The starting design is a nanobody that lays its CDR2 and CDR3 loops, with a little help from CDR1, across the strands and adjoining loops of the single-stranded DNA-binding protein from Aeromicrobium. All the structures and binding outcomes here are computed, not measured.

Target sequence: MFTSTVTIEGRLAQAPQVFDNLTELVVLTNRRTQDTESGEWSNSDTTRYTVKTFKTLATRASDLQSGEKVIVTGAIITETWTDQTTQEPRYKQVLFADAIGRSV

Starting nanobody: QVQLVESGGGSVQAGGSLRLSCAASGTTFSIFTMGWFRQAPGKEREGVAALITRFDVPYYADSVKGRFTVSLDNAKNTVYLQMNSLKPEDTALYYCAAANGVRRGFERYGNYDYWGQGTQVTVSA

Numbering runs sequentially along each chain, without an antibody scheme. The binder's Phe32, Ile52, Phe55 and Val102 cover a hydrophobic patch formed by target Phe54, Ile77 and Phe96. Around it, binder Asn100 hydrogen-bonds to target Thr80, several residues engage target Asn21, and binder Arg54 and Arg104 form salt bridges with target Asp98 and Glu24, respectively. Each variant is compared with its parent, the best design so far, and only an improvement is carried forward.

## Variant 1: position 110

Lysine in place of Gly110 reduces predicted binding. This CDR3 glycine grazes target Gln84, while the lysine finds no lasting partner. Backbone hydrogen bonds to target Thr80 and Asn21 also disappear, suggesting that the loop shifts.

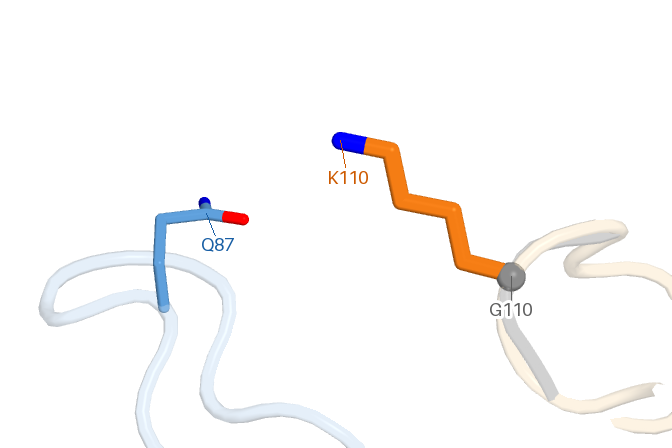
Lysine (orange) in place of Gly110 (gray) near target Gln87 (blue), with the parent laid onto the new pose. These views use one predicted model apiece and draw its polar contacts as dashes; the description keeps to bonds found in a majority of the models.

## Variant 2: positions 32, 59 and 104

With tyrosine in place of Phe32, threonine in place of Tyr59 and histidine in place of Arg104, predicted binding is reduced. Position 32 packs as before, but Thr59 lacks the tyrosine's hydrogen bond to target Asn21. His104 stays against target Phe19 without bridging to Glu24. Either polar loss could contribute.

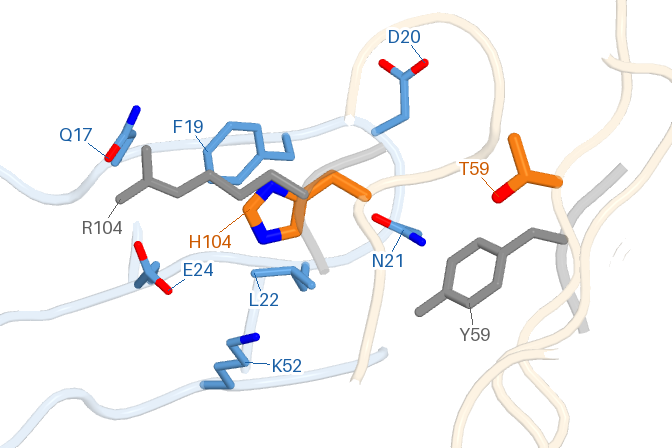
Histidine in place of Arg104 and threonine in place of Tyr59, near target Phe19, Asn21 and Glu24.

## Variant 3: positions 59 and 104

Leucine in place of Tyr59 and asparagine in place of Arg104 reduce predicted binding. The complex cannot be modelled reliably, though a short, neutral asparagine could hardly reproduce the salt bridge to target Glu24.

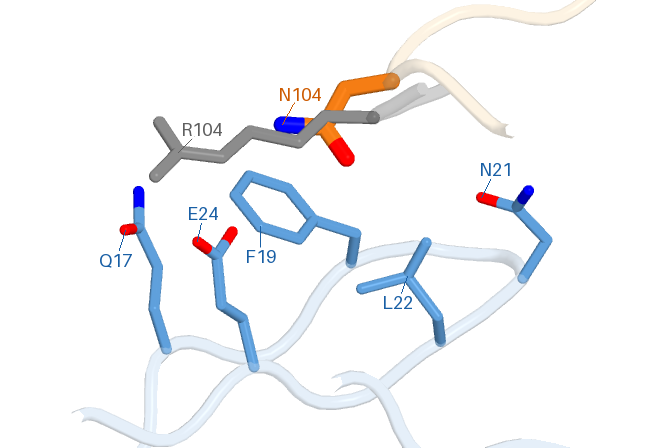
Asparagine in place of Arg104, with target Phe19 and Glu24.

## Variant 4: positions 32 and 57

Histidine in place of Phe32 and tryptophan in place of Val57 improve predicted binding, making this the parent. In CDR1, His32 keeps the packing against target Ile77 and Phe96. In CDR2, Trp57 still rests on target Lys55, now joined by binder Phe55. A broad ring may cover the lysine's aliphatic stem better, but neither substitution is tested alone.

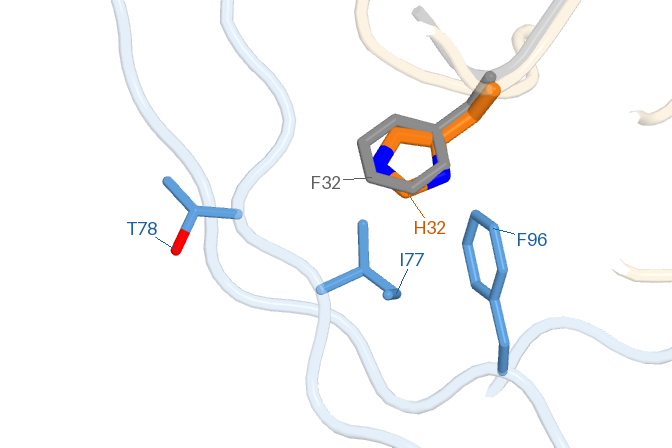
Histidine in place of Phe32, beside target Ile77, Thr78 and Phe96.

## Variant 5: positions 54, 101 and 105

Lysine in place of Arg54, leucine in place of Gly101 and glutamate in place of Gly105 greatly reduce predicted binding. No dependable pose emerges. The parent's glycines lie by target Glu79 and Asn21, where side chains might crowd CDR3.

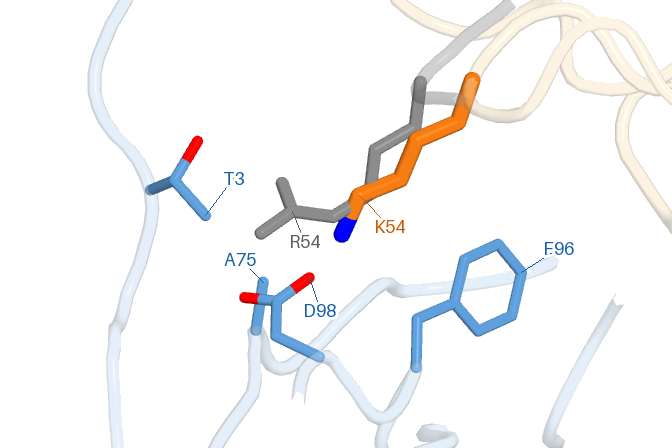
Lysine in place of Arg54, with target Phe96 and Asp98.

## Variant 6: positions 54, 100 and 104

With lysine in place of Arg54, threonine in place of Asn100 and leucine in place of Arg104, predicted binding is sharply reduced. The binder's placement is uncertain; disturbing its polar links to target Asp98, Thr80 and Glu24 together may be too much.

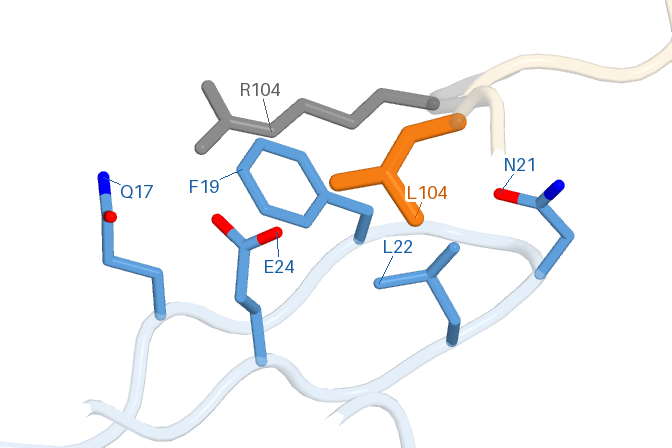
Leucine in place of Arg104, laid onto the parent's pose near target Phe19 and Glu24.

## Variant 7: position 54

Aspartate in place of Arg54 leaves predicted binding essentially unchanged, so the parent stays. The salt bridge to target Asp98 goes, packing against target Phe96 remains, and binder Phe106 picks up target Asp20. Since even a charge reversal is tolerated, that bridge seems dispensable.

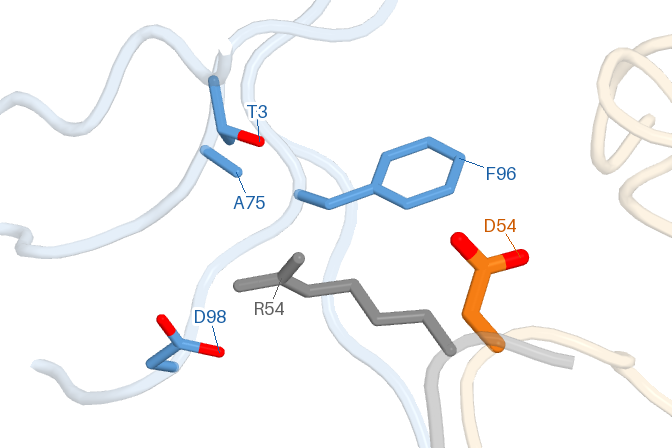
Aspartate in place of Arg54, near target Phe96 and Asp98.

## Variant 8: position 59

Isoleucine in place of Tyr59 improves predicted binding and is carried forward. Position 59 gives up its hydrogen bond to the backbone of target Asn21 but still packs there. Binder Ile52 and Trp57 now reach that asparagine too, and Trp57 also meets target Phe54. The smaller hydrophobic side chain apparently lets CDR2 settle closer.

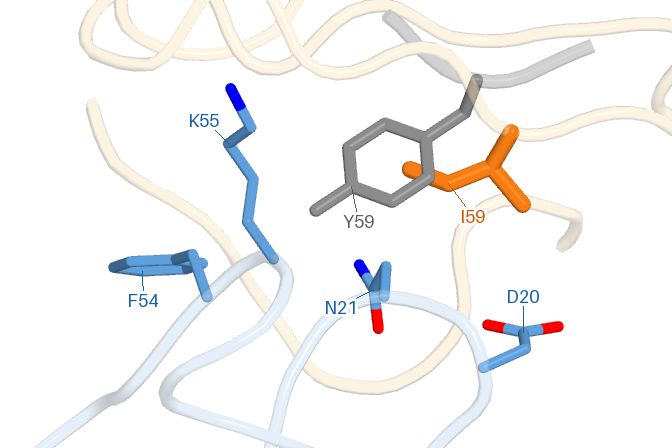
Isoleucine in place of Tyr59, near target Asn21 and Phe54.

## Variant 9: positions 102 and 113

Threonine in place of Val102 and asparagine in place of Asp113 strongly reduce predicted binding. Thr102 keeps the valine's contacts but brings a hydroxyl to target Phe54 and Phe96, probably at a desolvation cost. Asn113 trades packing against target Trp81 for hydrogen bonds to Thr80. Although CDR3 gains further polar contacts, CDR2 loses its newly acquired packing.

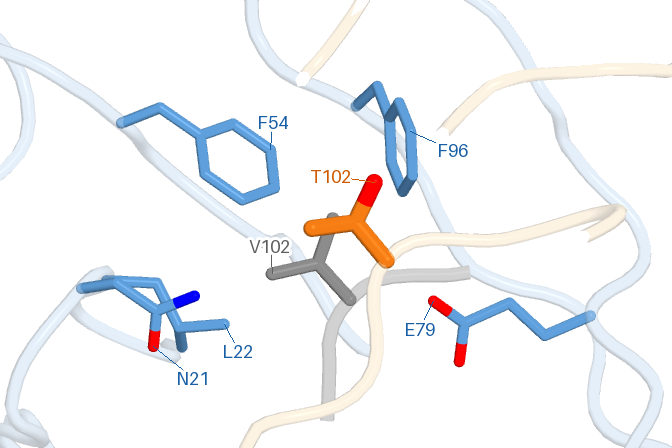
Threonine in place of Val102, beside target Leu22, Phe54 and Phe96.

## Variant 10: positions 54 and 102

With leucine in place of Arg54 and glutamate in place of Val102, predicted binding is greatly reduced. There is no trustworthy pose, but burying a charge against target Phe54 and Phe96 is a plausible cause.

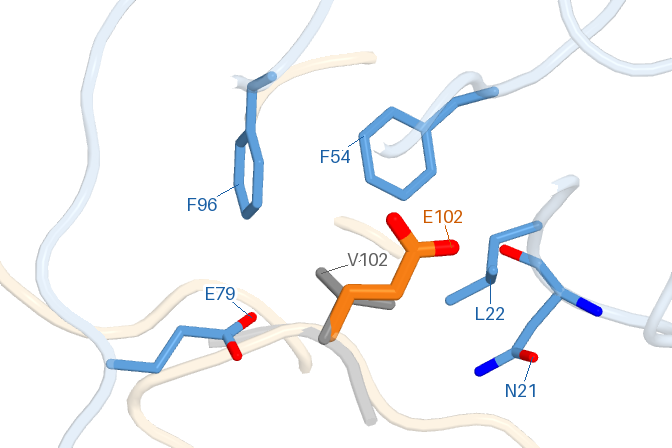
Glutamate in place of Val102, laid onto the parent's pose near target Phe54 and Phe96.

## Variant 11: positions 104 and 106

Tyrosine in place of both Arg104 and Phe106 sharply reduces predicted binding, leaving the pose unresolved. In the parent, Arg104 engages target Gln17, Phe19 and Glu24, while Phe106 covers target Asp20 and Asn21. Either the lost charge or the added hydroxyl at 106 could be responsible.

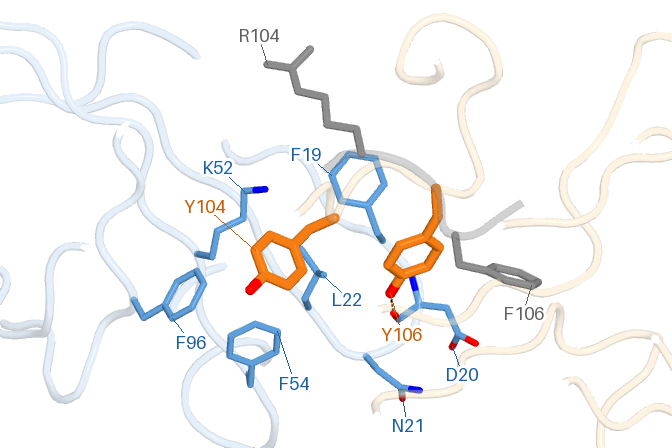
Tyrosines in place of Arg104 and Phe106, with target Phe19, Asp20 and Asn21.

## Variant 12: positions 54, 106 and 113

Leucine in place of both Arg54 and Phe106, with glutamate in place of Asp113, greatly reduces predicted binding. The original residues pack against target Phe96, Asp20 and Trp81, respectively. Without a reliable pose, the contacts cannot explain the loss.

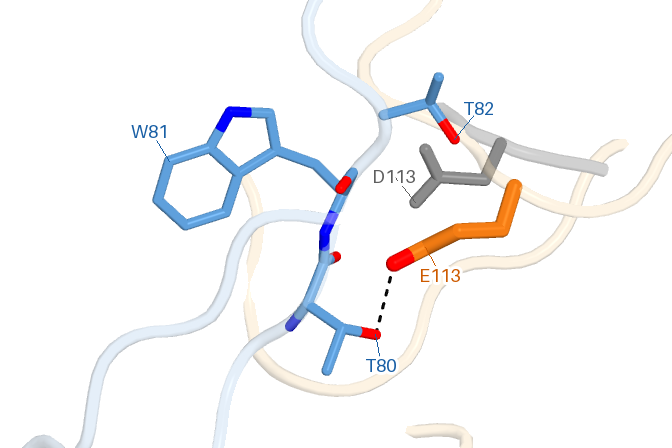
Glutamate in place of Asp113, with target Thr80, Trp81 and Thr82.

## Variant 13: positions 57, 59 and 106

With valine in place of Trp57, tyrosine in place of Ile59 and valine in place of Phe106, predicted binding is much reduced. The two reverted residues lose touch with target Asn21, position 57 also leaves target Phe54, and Val106 lets go of target Asp20. Thinner coverage of these loops is the likely cost.

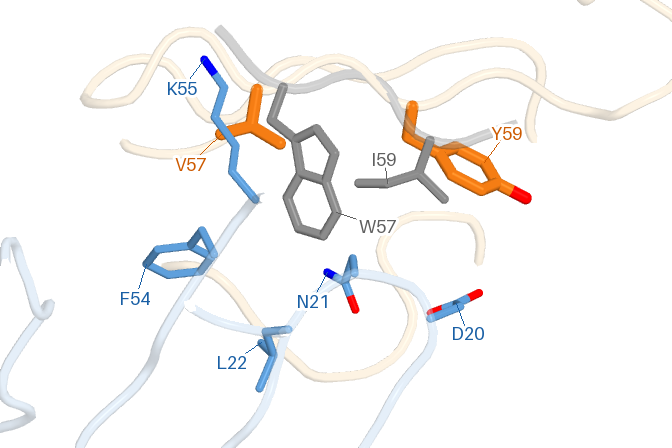
Valine in place of Trp57 and tyrosine in place of Ile59, near target Asn21, Phe54 and Lys55.

## Variant 14: positions 101, 104 and 106

Valine in place of both Gly101 and Phe106, plus lysine in place of Arg104, strongly reduces predicted binding. Val101 packs against target Glu79, and Lys104 keeps the bridge to target Glu24 but not the hydrogen bond to Gln17. Val106 disengages. Keeping the charge at 104 is evidently not enough here.

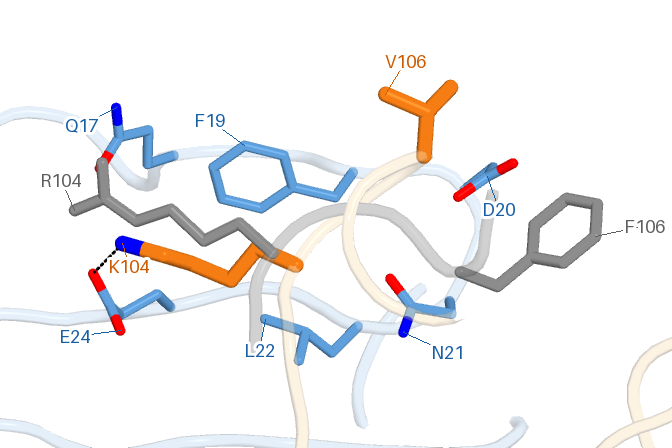
Lysine in place of Arg104 and valine in place of Phe106, near target Gln17, Asp20 and Glu24.

## Variant 15: positions 54, 101 and 106

Leucine in place of Arg54, threonine in place of Gly101 and lysine in place of Phe106 leave predicted binding greatly reduced. The docking is uncertain, so a stiffer CDR3 and the missing ring over target Asp20 and Asn21 are only candidate explanations.

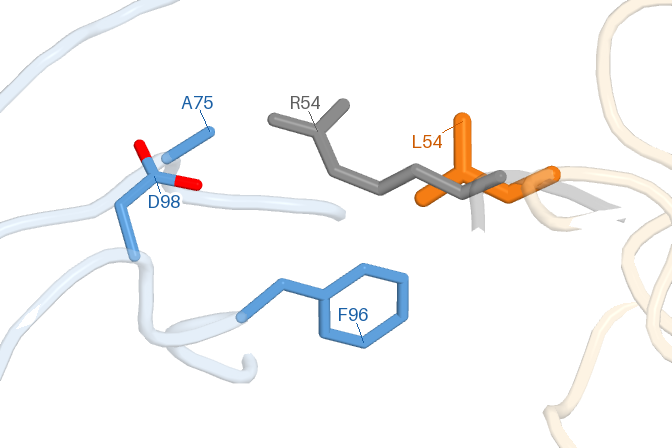
Leucine in place of Arg54, with target Ala75, Phe96 and Asp98.

## Variant 16: positions 102 and 105

Isoleucine in place of Val102 and tyrosine in place of Gly105 reduce predicted binding. Ile102 preserves the valine's contacts, whereas Tyr105 exchanges a backbone hydrogen bond to target Asn21 for packing against Asp20. New hydrogen bonds form elsewhere, but binder Ile52 and Arg103 lose packing, as though the added bulk reseats the loops.

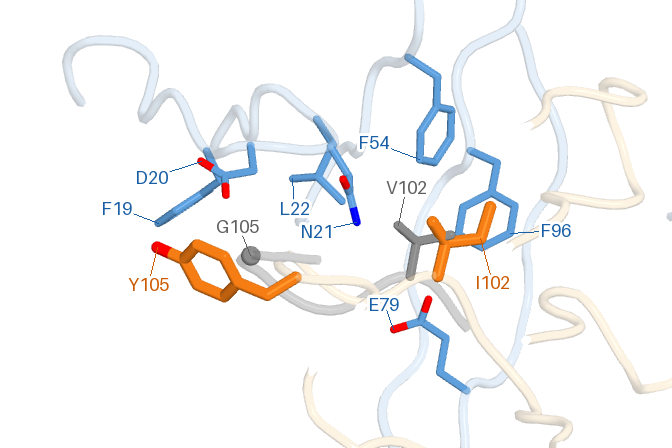
Isoleucine in place of Val102 and tyrosine in place of Gly105, near target Asp20, Asn21 and Phe96.

## Variant 17: positions 101, 103 and 104

With proline in place of Gly101, tyrosine in place of Arg103 and lysine in place of Arg104, predicted binding is sharply reduced. No convincing complex results. Proline may distort the stretch of CDR3 that presents the parent's arginines to target Trp81 and Glu24.

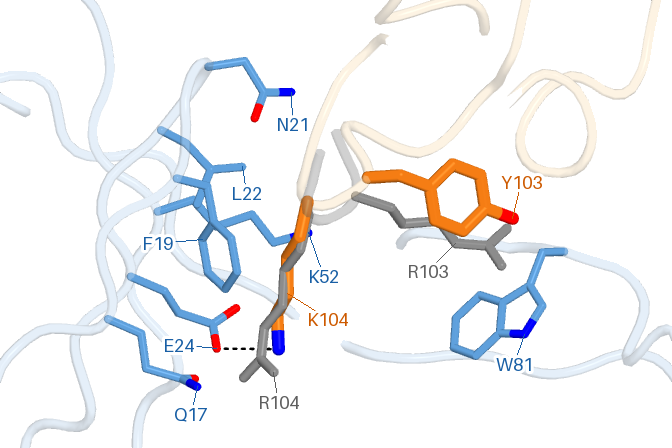
Tyrosine in place of Arg103 and lysine in place of Arg104, with target Phe19, Glu24 and Trp81.

## Variant 18: positions 100, 105 and 106

Aspartate in place of Asn100, serine in place of Gly105 and tryptophan in place of Phe106 greatly reduce predicted binding. Asp100 hydrogen-bonds to target Thr80, but positions 105 and 106 lose their backbone bonds to target Asn21 and Asp20. This turn may accommodate larger residues poorly.

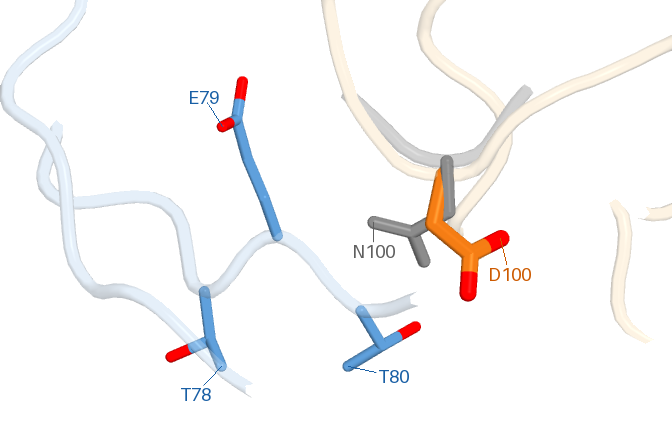
Aspartate in place of Asn100, beside target Thr78, Glu79 and Thr80.

## Variant 19: positions 53, 57 and 110

With proline in place of Thr53, phenylalanine in place of Trp57 and lysine in place of Gly110, predicted binding is improved, and all three are kept. Phe57 retains the packing against target Asn21, Phe54 and Lys55, Pro53 has no stable target contact, and Lys110 only brushes target Gln84. These contacts do not explain the gain. Proline might preorganize CDR2, but it is never tested alone.

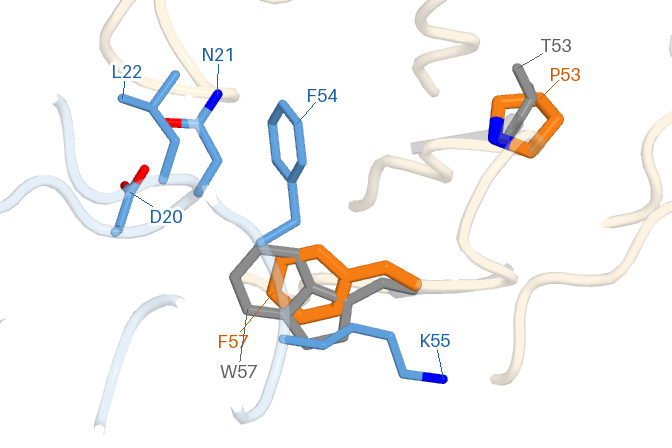
Phenylalanine in place of Trp57 and proline in place of Thr53, with target Asn21, Phe54 and Lys55.

## What this target wants

Variant 19 is the best design, carrying His32, Pro53, Phe57, Ile59 and Lys110. Its predicted binding is greatly improved over the start, with moderate confidence in the modelled interface.

Final nanobody: QVQLVESGGGSVQAGGSLRLSCAASGTTFSIHTMGWFRQAPGKEREGVAALIPRFDFPIYADSVKGRFTVSLDNAKNTVYLQMNSLKPEDTALYYCAAANGVRRGFERYKNYDYWGQGTQVTVSA

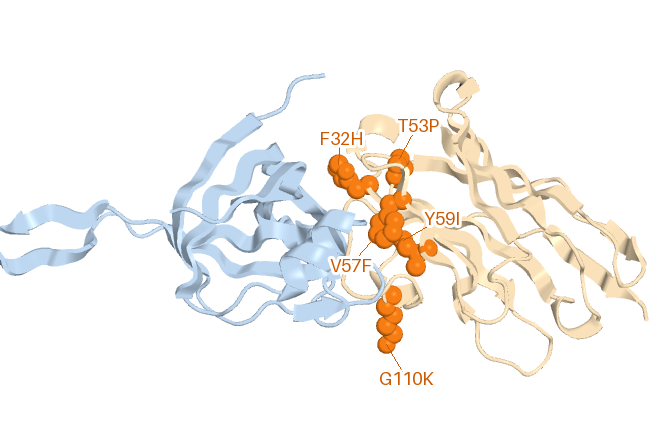
The final complex, with the target pale blue, the binder pale orange and the substituted side chains as orange spheres.

The predictions favor hydrophobic cover for target Phe54 and Phe96, supplied by binder Ile52, Phe55 and Val102, with a ring at 32 against target Ile77. They also favor an aromatic at 57 against target Lys55 and a compact isoleucine at 59 against target Asn21. In CDR3, the preferred arrangement keeps Asn100 on target Thr80, Arg103 on target Trp81, Arg104 bridging to target Glu24, and Gly105 and Phe106 against target Asn21 and Asp20. The positive charge at binder position 54 appears optional, and Lys110, unfavorable alone in the starting design, has no demonstrated benefit.

The predictions disfavor polarity at 102, side chains at 101 or 105, and replacement of Arg104 or Phe106, although all of these were tested only in combinations. Overall, they favor tighter CDR2 packing around an undisturbed CDR3 core.